# Minibinder mutations against a Geodermatophilaceae thioredoxin family protein

Target sequence: MSAVSLSERDFAATVAGDGIVLVDFRAPWCGPSRRFGPVLEAAARRHPDVRLAAVDIEAERDLARAVGVRAVPTLLVYRDGVLVFAEPGALAADSLDLLIATIRDLDMRAVREQYPAG

Starting binder sequence: EAVYIASNGSKYILREEGDKVVIIVEYKDKKGKIKRITKDVPFDKFTEEKIRLIIRVYMRYFKIILKNLGVEIDDNLDELMKFKFKGLKKQ

Here is the predicted structure of the unmutated complex.
């Protein structure tokens, strides 16, 4: 499944939804960035509940700046609208599987409810 | 163990305990009470690289929880992640 390309226009709505969204900040001129794309697509096929999106940092400079992306590739992962992972660099396939599993195990009630009951 | 102490006195602690690493966050809530959040990360299922990946996820997750509680932490995760794990003999 190919990544959905995002712009500043549709970024917020895309990452705000329920579930896990992988967002790959990439550039066509960057070899490691181009090599990471297929790895992410394979991970999205292994995890069909996970959405995959991409941002071209050359086309979306203001968006990249706003979210703090300074290198490519950079992977951001949102769960239920919350940014729970943000690291520059590519990950191997088994590390991506572990990342997704780890993020699935987070207790998002604690994040969403602002801990009113303590 | 590795300890980072934020400017507001909150602590991030990475502690090796037998076959696991424990991530500990100690913070002072709005009423001044000391609270703790912990997460155990077992050594025996993962390489060091993967253990560090899990730790990075949980460090950000805990920072988010604390921010929602009104506790801002300026952390230096890269410095904390320089911690060397003595117990990774099982790799």
């Amino acid at each position: 499944m190919s990544a959905v390309s995002l712009s500043e226009r549709d970024f917020a709505a895309t990452v705000a939804g329920d579930g896990i969204v992988l967002v790959d900040f990439r550039a066509p001129w960057c070899g490691p960035s181009r090599r990471f794309g297929p790895v992410l697509e394979a991970a999205a096929r292994r995890h069909p509940d996970v959405r995959l999106a991409a941002v071209d940092i050359e086309a979306e400079r203001d968006l990249a700046r706003a979210v703090g992306v300074r290198a490519v590739p950079t992977l951001l992962v949102y769960r239920d609208g919350v940014l729970v992972f943000a690291e520059p660099g590519a990950l191997a396939a088994d590390s991506l599987d572990l990342l997704i599993a780890t993020i699935r195990d987070l207790d998002m009630r604690a994040v969403r409810e602002q801990y009113p009951a303590g | 163990e590795a300890v980072y102490i934020a400017s507001n006195g909150s602590k991030y602690i990475l502690r090796e305990e037998g076959d696991k690493v424990v991530i500990i966050v100690e913070y002072k809530d709005k009423k001044g009470k000391i609270k703790r959040i912990t997460k155990d990360v077992p050594f025996d299922k993962f390489t060091e690289e993967k253990i560090r990946l899990i730790i990075r996820v949980y460090m950000r997750y805990f920072k988010i929880i604390l921010k929602n509680l009104g506790v801002e932490i300026d952390d230096n995760l890269d410095e904390l992640m320089k911690f060397k794990f003595k117990g990774l003999k099982k790799q």

The site on this thioredoxin family protein combines a strand (Val82 to Glu87), a helical face (Asp94 to Ile103) and the following stretch through Tyr115. The 91-residue binder meets it mainly with its first helix.

Every structure and binding outcome here is computed, not measured. Each step mutates the binder and compares the result with the working design, the best so far.

## Step 1: arginine in place of Tyr61, aspartate in place of Asn68

Tyr61 lies against the target's Leu106, Asp107 and Val111 and hydrogen-bonds to the Asp107 backbone. Asn68 hydrogen-bonds to the target's Val111 backbone. The predicted call for this pair is worse.

Arg61 keeps its hydrogen bond and reaches target Met108 but leaves Val111, while Asp68 touches Val111 without bonding. Losing either the aromatic ring or the amide's hydrogen-bond donor could explain the decline.

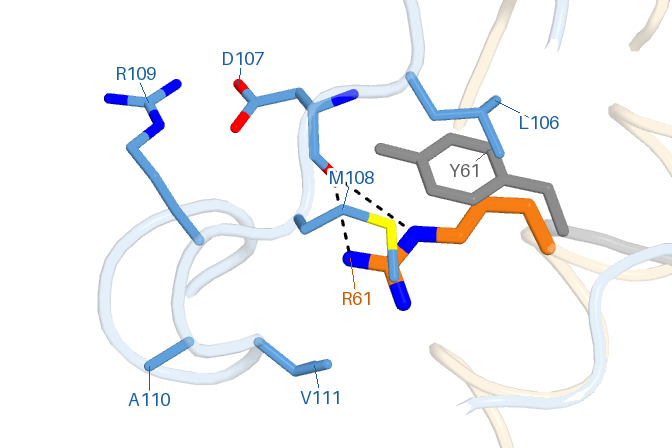
Arginine in place of Tyr61 near target Leu106 to Val111, with the old side chain gray, the new one orange and the target blue. Each close-up shows one of several predicted models, with close polar atoms joined by dashes; the text follows the consensus of the predictions, so the two can differ.

## Step 2: alanine in place of Leu53, lysine in place of Arg60

Leu53 nestles among the target's Phe85, Ser95 and Leu99, and Arg60 rests on its Val84. When these mutations enter the working design, predicted binding declines sharply.

No reliable bound arrangement emerges. Alanine probably leaves a hydrophobic hollow unfilled, although the lysine may contribute.

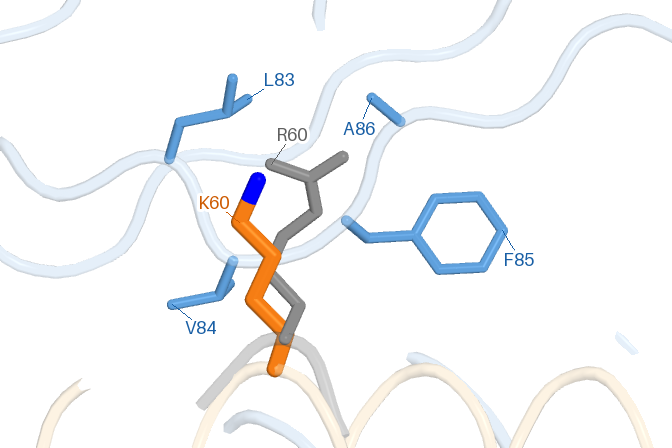
Lysine in place of Arg60, with target Leu83 to Ala86.

## Step 3: proline in place of Tyr58, methionine in place of Asn68

Tyr58 covers the target's Thr102 and Leu106, while Asn68 bonds to its Val111 backbone. This binder is expected to be far looser than the working design.

Its position on the target is uncertain. Proline lacks a backbone NH and may distort the binding helix, and methionine cannot replace the amide's hydrogen bond.

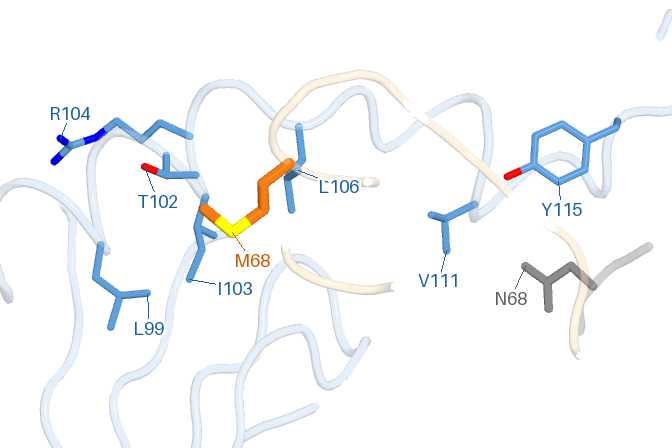
Methionine in place of Asn68, overlaid on the earlier pose, with target residues including Val111 and Tyr115.

## Step 4: isoleucine in place of both Val57 and Tyr61

Val57 touches the target's Thr102 and Leu106, and Tyr61 spans its Leu106, Asp107 and Val111. The variant looks like a worse binder in the prediction.

Ile57 adds contact with target Phe85, Leu99 and Ile103. Ile61 touches Val84 and Leu106 but loses Val111 and the Asp107 hydrogen bond, which may outweigh the extra packing.

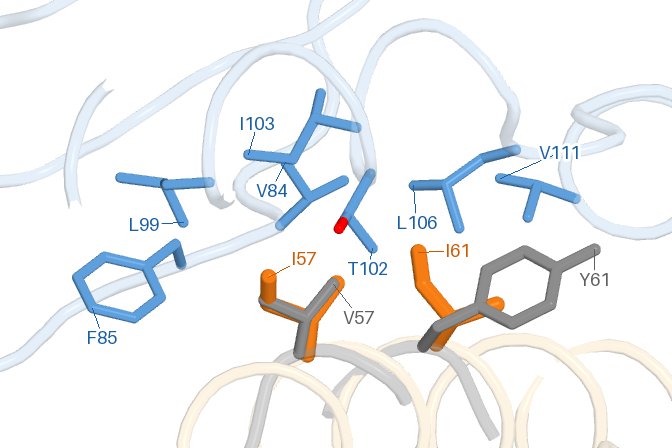
Isoleucines in place of Val57 and Tyr61, with target residues including Phe85, Thr102, Leu106 and Val111.

## Step 5: leucine in place of Arg56, valine in place of Ile64

Arg56 forms a salt bridge with the target's Glu87, and Ile64 sits against its Val82 and Val111. Carrying both mutations, the modelled complex appears about as stable as before.

Leu56 gives up the salt bridge but touches target Phe85 and Glu87, and Val64 keeps the same neighbors. Hydrophobic contact may compensate for the lost charge pair.

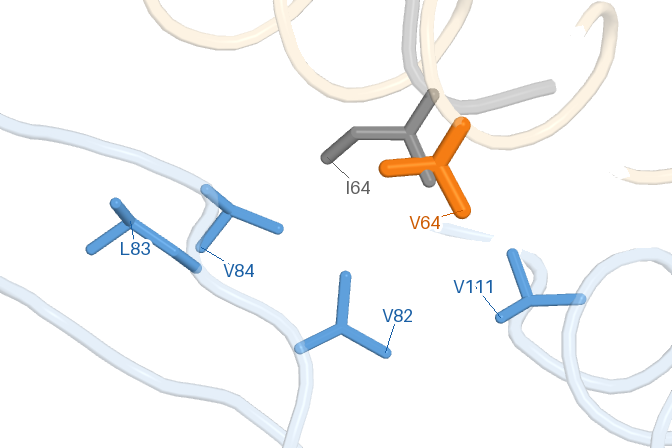
Valine in place of Ile64, with target Val82, Leu83, Val84 and Val111.

## Step 6: asparagine in place of Lys50, phenylalanine in place of Ile65

Lys50 pairs with the target's Asp94 and leans on its Leu98. Ile65 only grazes target Ala110 and Val111. The predicted call is no real difference.

Asn50 trades the salt bridge for a hydrogen bond to target Ser95 while keeping Leu98, and Phe65 settles against Ala110. One polar interaction seems able to stand in for another.

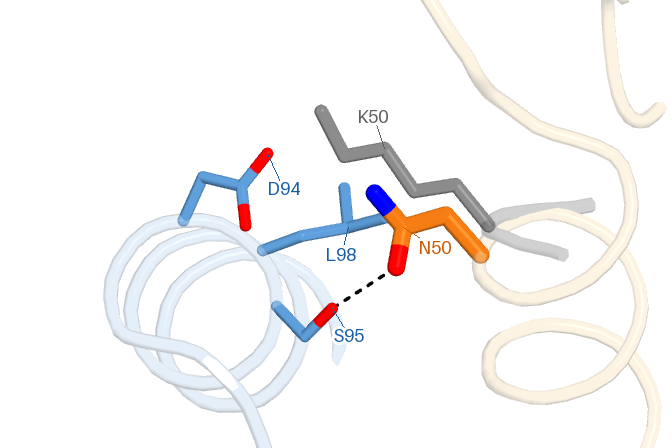
Asparagine in place of Lys50, with target Asp94, Ser95 and Leu98.

## Step 7: phenylalanine in place of Arg60, valine in place of Ile73

Arg60 rests on the target's Val84, while Ile73 occupies a loop with no lasting target contact. With these mutations, predicted binding improves, and the variant becomes the working design.

Phe60 spreads across target Leu83, Val84 and Phe85, and Val73 remains off the interface. A flat ring plausibly suits this hydrophobic strand better than a flexible, charged chain, though the two mutations are not tested separately.

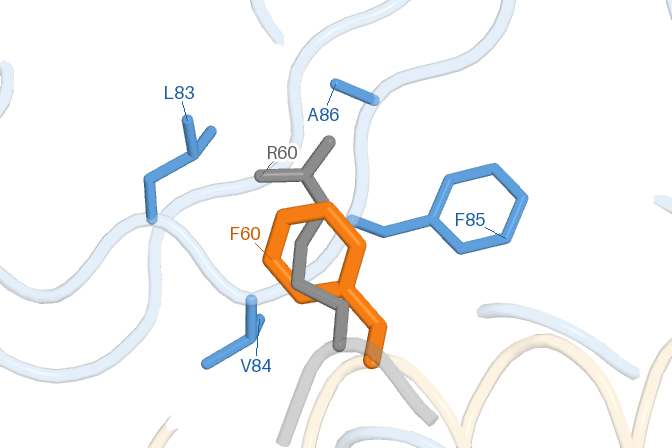
Phenylalanine in place of Arg60, with target Leu83 to Ala86.

## Step 8: isoleucine in place of Phe60, methionine in place of Leu69

Phe60 covers the target's Leu83 to Phe85, and Leu69 brushes its Gln114. This binder is predicted to be looser than the working design.

Ile60 reaches only target Val84, and Met69 makes no persistent contact. The binder also loses Ile64's contact with Val84 and Arg56's salt bridge. Hydrophobicity alone seems insufficient at position 60.

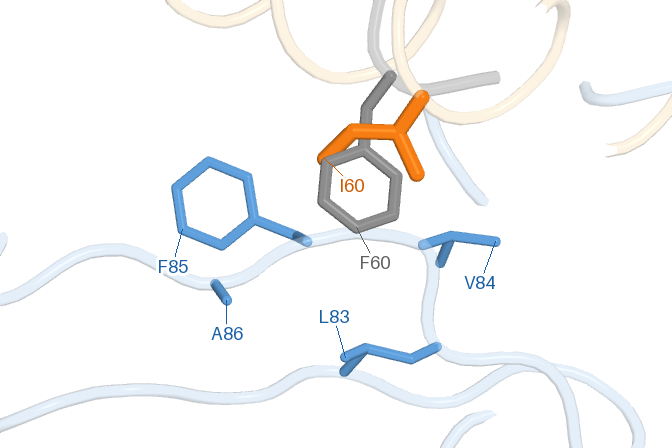
Isoleucine in place of Phe60, with target Leu83 to Ala86.

## Step 9: valine in place of Leu53, glutamate in place of Arg56

Leu53 now touches the target's Phe85 and Ser95, and Arg56 pairs with its Glu87. In the model, the variant looks like a worse binder.

Val53 exchanges those contacts for target Leu99. Glu56 touches Phe85 but brings a negative charge close to Glu87. Since neutral leucine was tolerated at 56, repulsion is a likelier cause than the missing salt bridge, and the shorter valine may also cost.

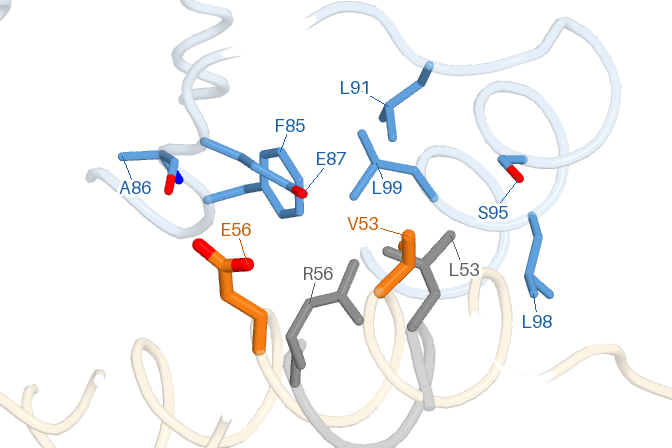
Valine in place of Leu53 and glutamate in place of Arg56, with target residues including Phe85, Glu87, Ser95 and Leu99.

## Step 10: isoleucine in place of Phe60, glutamine in place of Asn68

Phe60 lies along the target's Leu83 to Phe85. Asn68 bonds to the target's Val111 backbone and touches Gln114. With this pair, the computed complex appears less stable.

Gln68 preserves both interactions, whereas Ile60 again reaches only target Val84. Together with step 8, this points toward the missing ring.

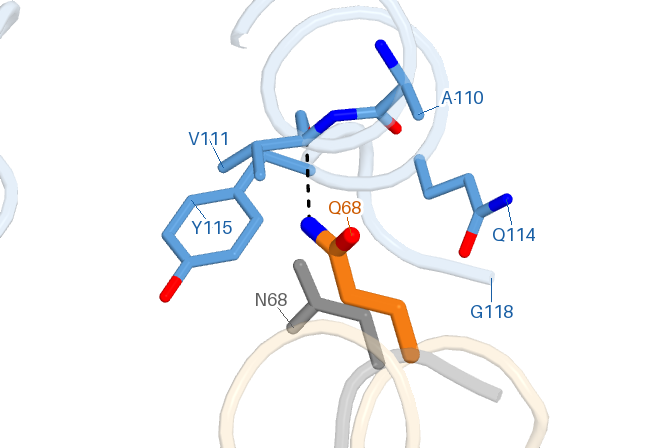
Glutamine in place of Asn68, with target residues including Val111, Gln114 and Tyr115.

## Step 11: histidine in place of Phe46, isoleucine in place of Leu88

Both positions are in binder loops. Phe46 leans on the target's Leu98, and Leu88 has no consistent target contact. The predicted call is better, and both mutations are carried forward.

His46 only skims target Leu98, and Ile88 stays off the interface. These contacts do not explain the gain.

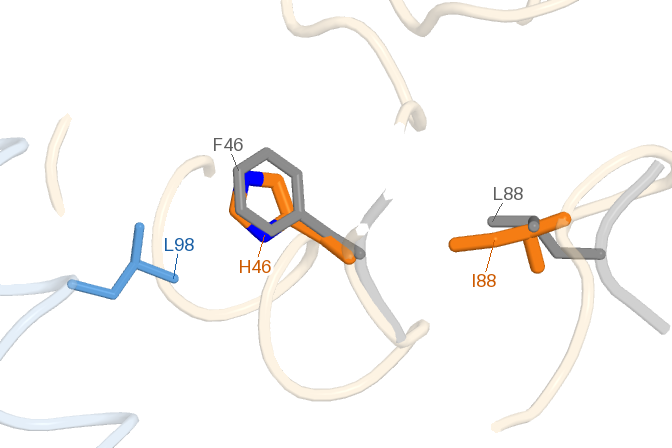
Histidine in place of Phe46 and isoleucine in place of Leu88, with target Leu98.

## Step 12: serine in place of Leu53, isoleucine in place of Asn68

Leu53 meets the target's Phe85 and Ser95. Asn68 bonds to the target's Val111 backbone and now touches Tyr115. When the pair is introduced, predicted binding falls steeply.

The model finds no dependable placement. Serine removes hydrophobic bulk and isoleucine removes a hydrogen-bonding group, so either could be responsible.

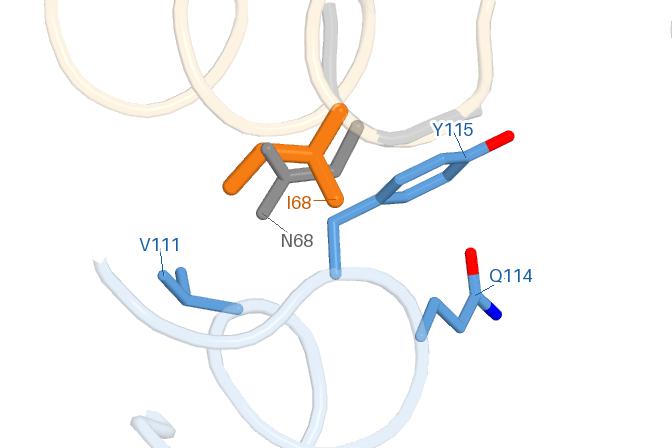
Isoleucine in place of Asn68, overlaid on the earlier pose, with target Val111, Gln114 and Tyr115.

## Step 13: methionine in place of Leu53, alanine in place of Leu69

Leu53 sits against the target's Phe85 and Ser95, while Leu69 lightly touches its Gln114. This binder is expected to be much looser than the working design.

Met53 keeps both neighbors and adds target Leu98 and Leu99, and Ala69 still grazes Gln114. The contacts leave the drop unexplained. Leucine's particular shape may matter, or alanine may weaken the binder's own core.

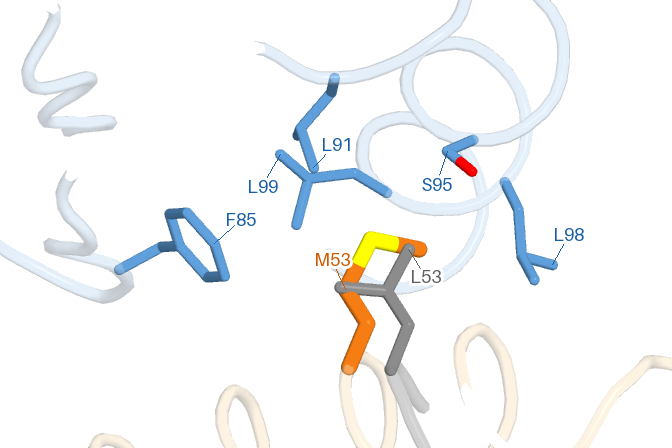
Methionine in place of Leu53, with target Phe85, Leu91, Ser95, Leu98 and Leu99.

## Step 14: leucine in place of Ile64, valine in place of Leu69

Ile64 contacts the target's Val82, Val84 and Val111, and Leu69 skims its Gln114. The variant looks neither better nor worse in the prediction.

Leu64 loses target Val82 but keeps Val84 and Val111, and Val69 has no regular contact. As in step 5, position 64 seems to accept another aliphatic side chain.

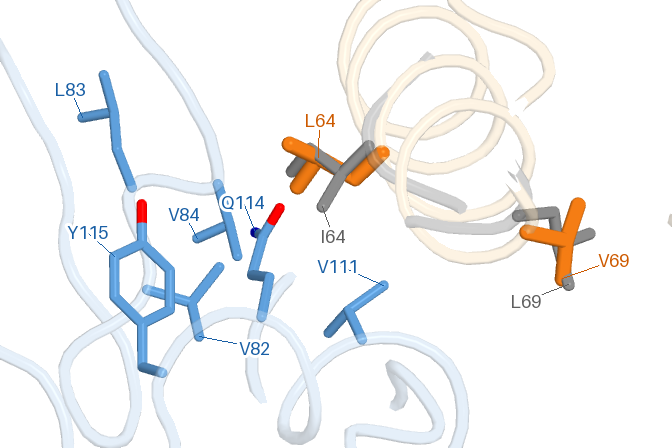
Leucine in place of Ile64 and valine in place of Leu69, with target residues including Val82, Val84, Val111 and Gln114.

## Step 15: arginine in place of Lys50, aspartate in place of Leu53

Lys50 pairs with the target's Asp94 and touches Leu98, while Leu53 adjoins target Phe85 and Ser95. Carrying these mutations, the modelled complex appears far less stable.

No convincing binding mode is found. Arginine preserves the positive charge, so an aspartate forced against a largely hydrophobic surface is the likelier cause.

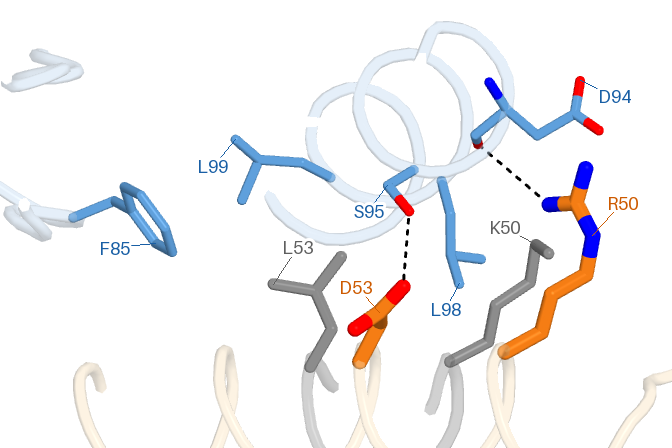
Arginine in place of Lys50 and aspartate in place of Leu53, with target residues including Phe85, Asp94 and Ser95.

## Step 16: tyrosine in place of Leu53, leucine in place of Phe60

Leu53 touches the target's Phe85 and Ser95, and Phe60 now extends over its Leu83 to Ala86. The predicted call is much worse.

Tyr53 keeps its neighbors and reaches target Leu91. Leu60 loses Ala86, and the binder's Ile64 loses Val84. Tyrosine may be too bulky, and leucine may cover the strand less well than a ring.

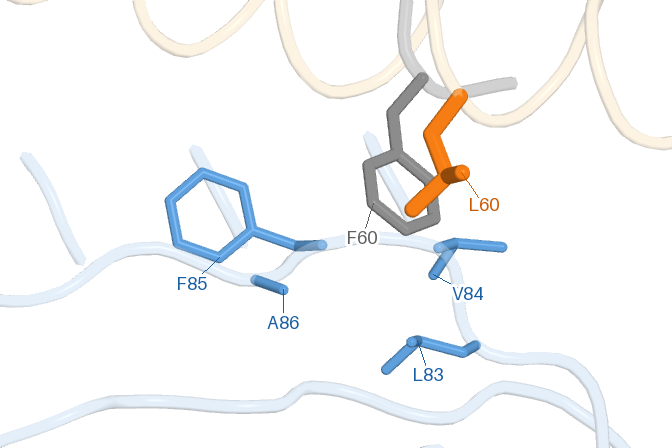
Leucine in place of Phe60, with target Leu83 to Ala86.

## The final design

The best design comes from step 11 and is predicted to bind far better than the start. It carries histidine in place of Phe46, phenylalanine in place of Arg60, valine in place of Ile73 and isoleucine in place of Leu88.

Final sequence: EAVYIASNGSKYILREEGDKVVIIVEYKDKKGKIKRITKDVPFDKHTEEKIRLIIRVYMFYFKIILKNLGVEVDDNLDELMKFKFKGIKKQ

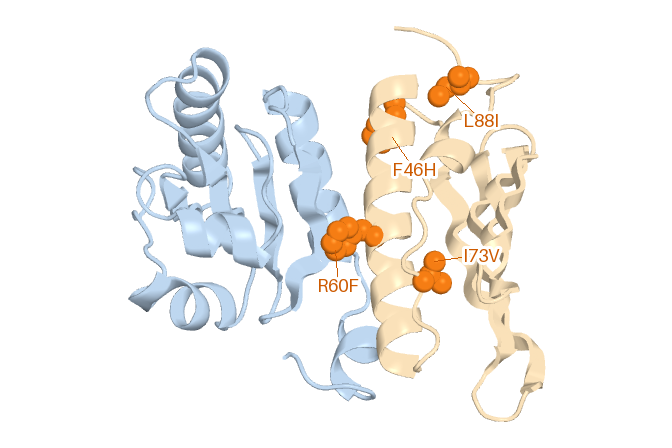
The final complex, with the target pale blue, the binder pale orange and the mutated side chains as orange spheres.

## What this target wants

The predictions favor a helix with a hydrophobic face: Leu53 against target Phe85 and Ser95, Phe60 across the strand, and a branched aliphatic residue at 64 near Val111. Binder Ile54, Val57 and Tyr58 cover the target's Leu98, Thr102 and Leu106. Binder Tyr61 and Asn68 add hydrogen bonds to the target backbone at Asp107 and Val111.

The salt bridges from binder Lys50 to target Asp94 and from binder Arg56 to target Glu87 appear replaceable, by asparagine and leucine respectively.

The predictions disfavor all tested replacements of Leu53 and Tyr61, aliphatic substitutes for Phe60, a negative charge at 56 and proline within the helix. Because every mutation was tested in a pair, these individual preferences remain inferences.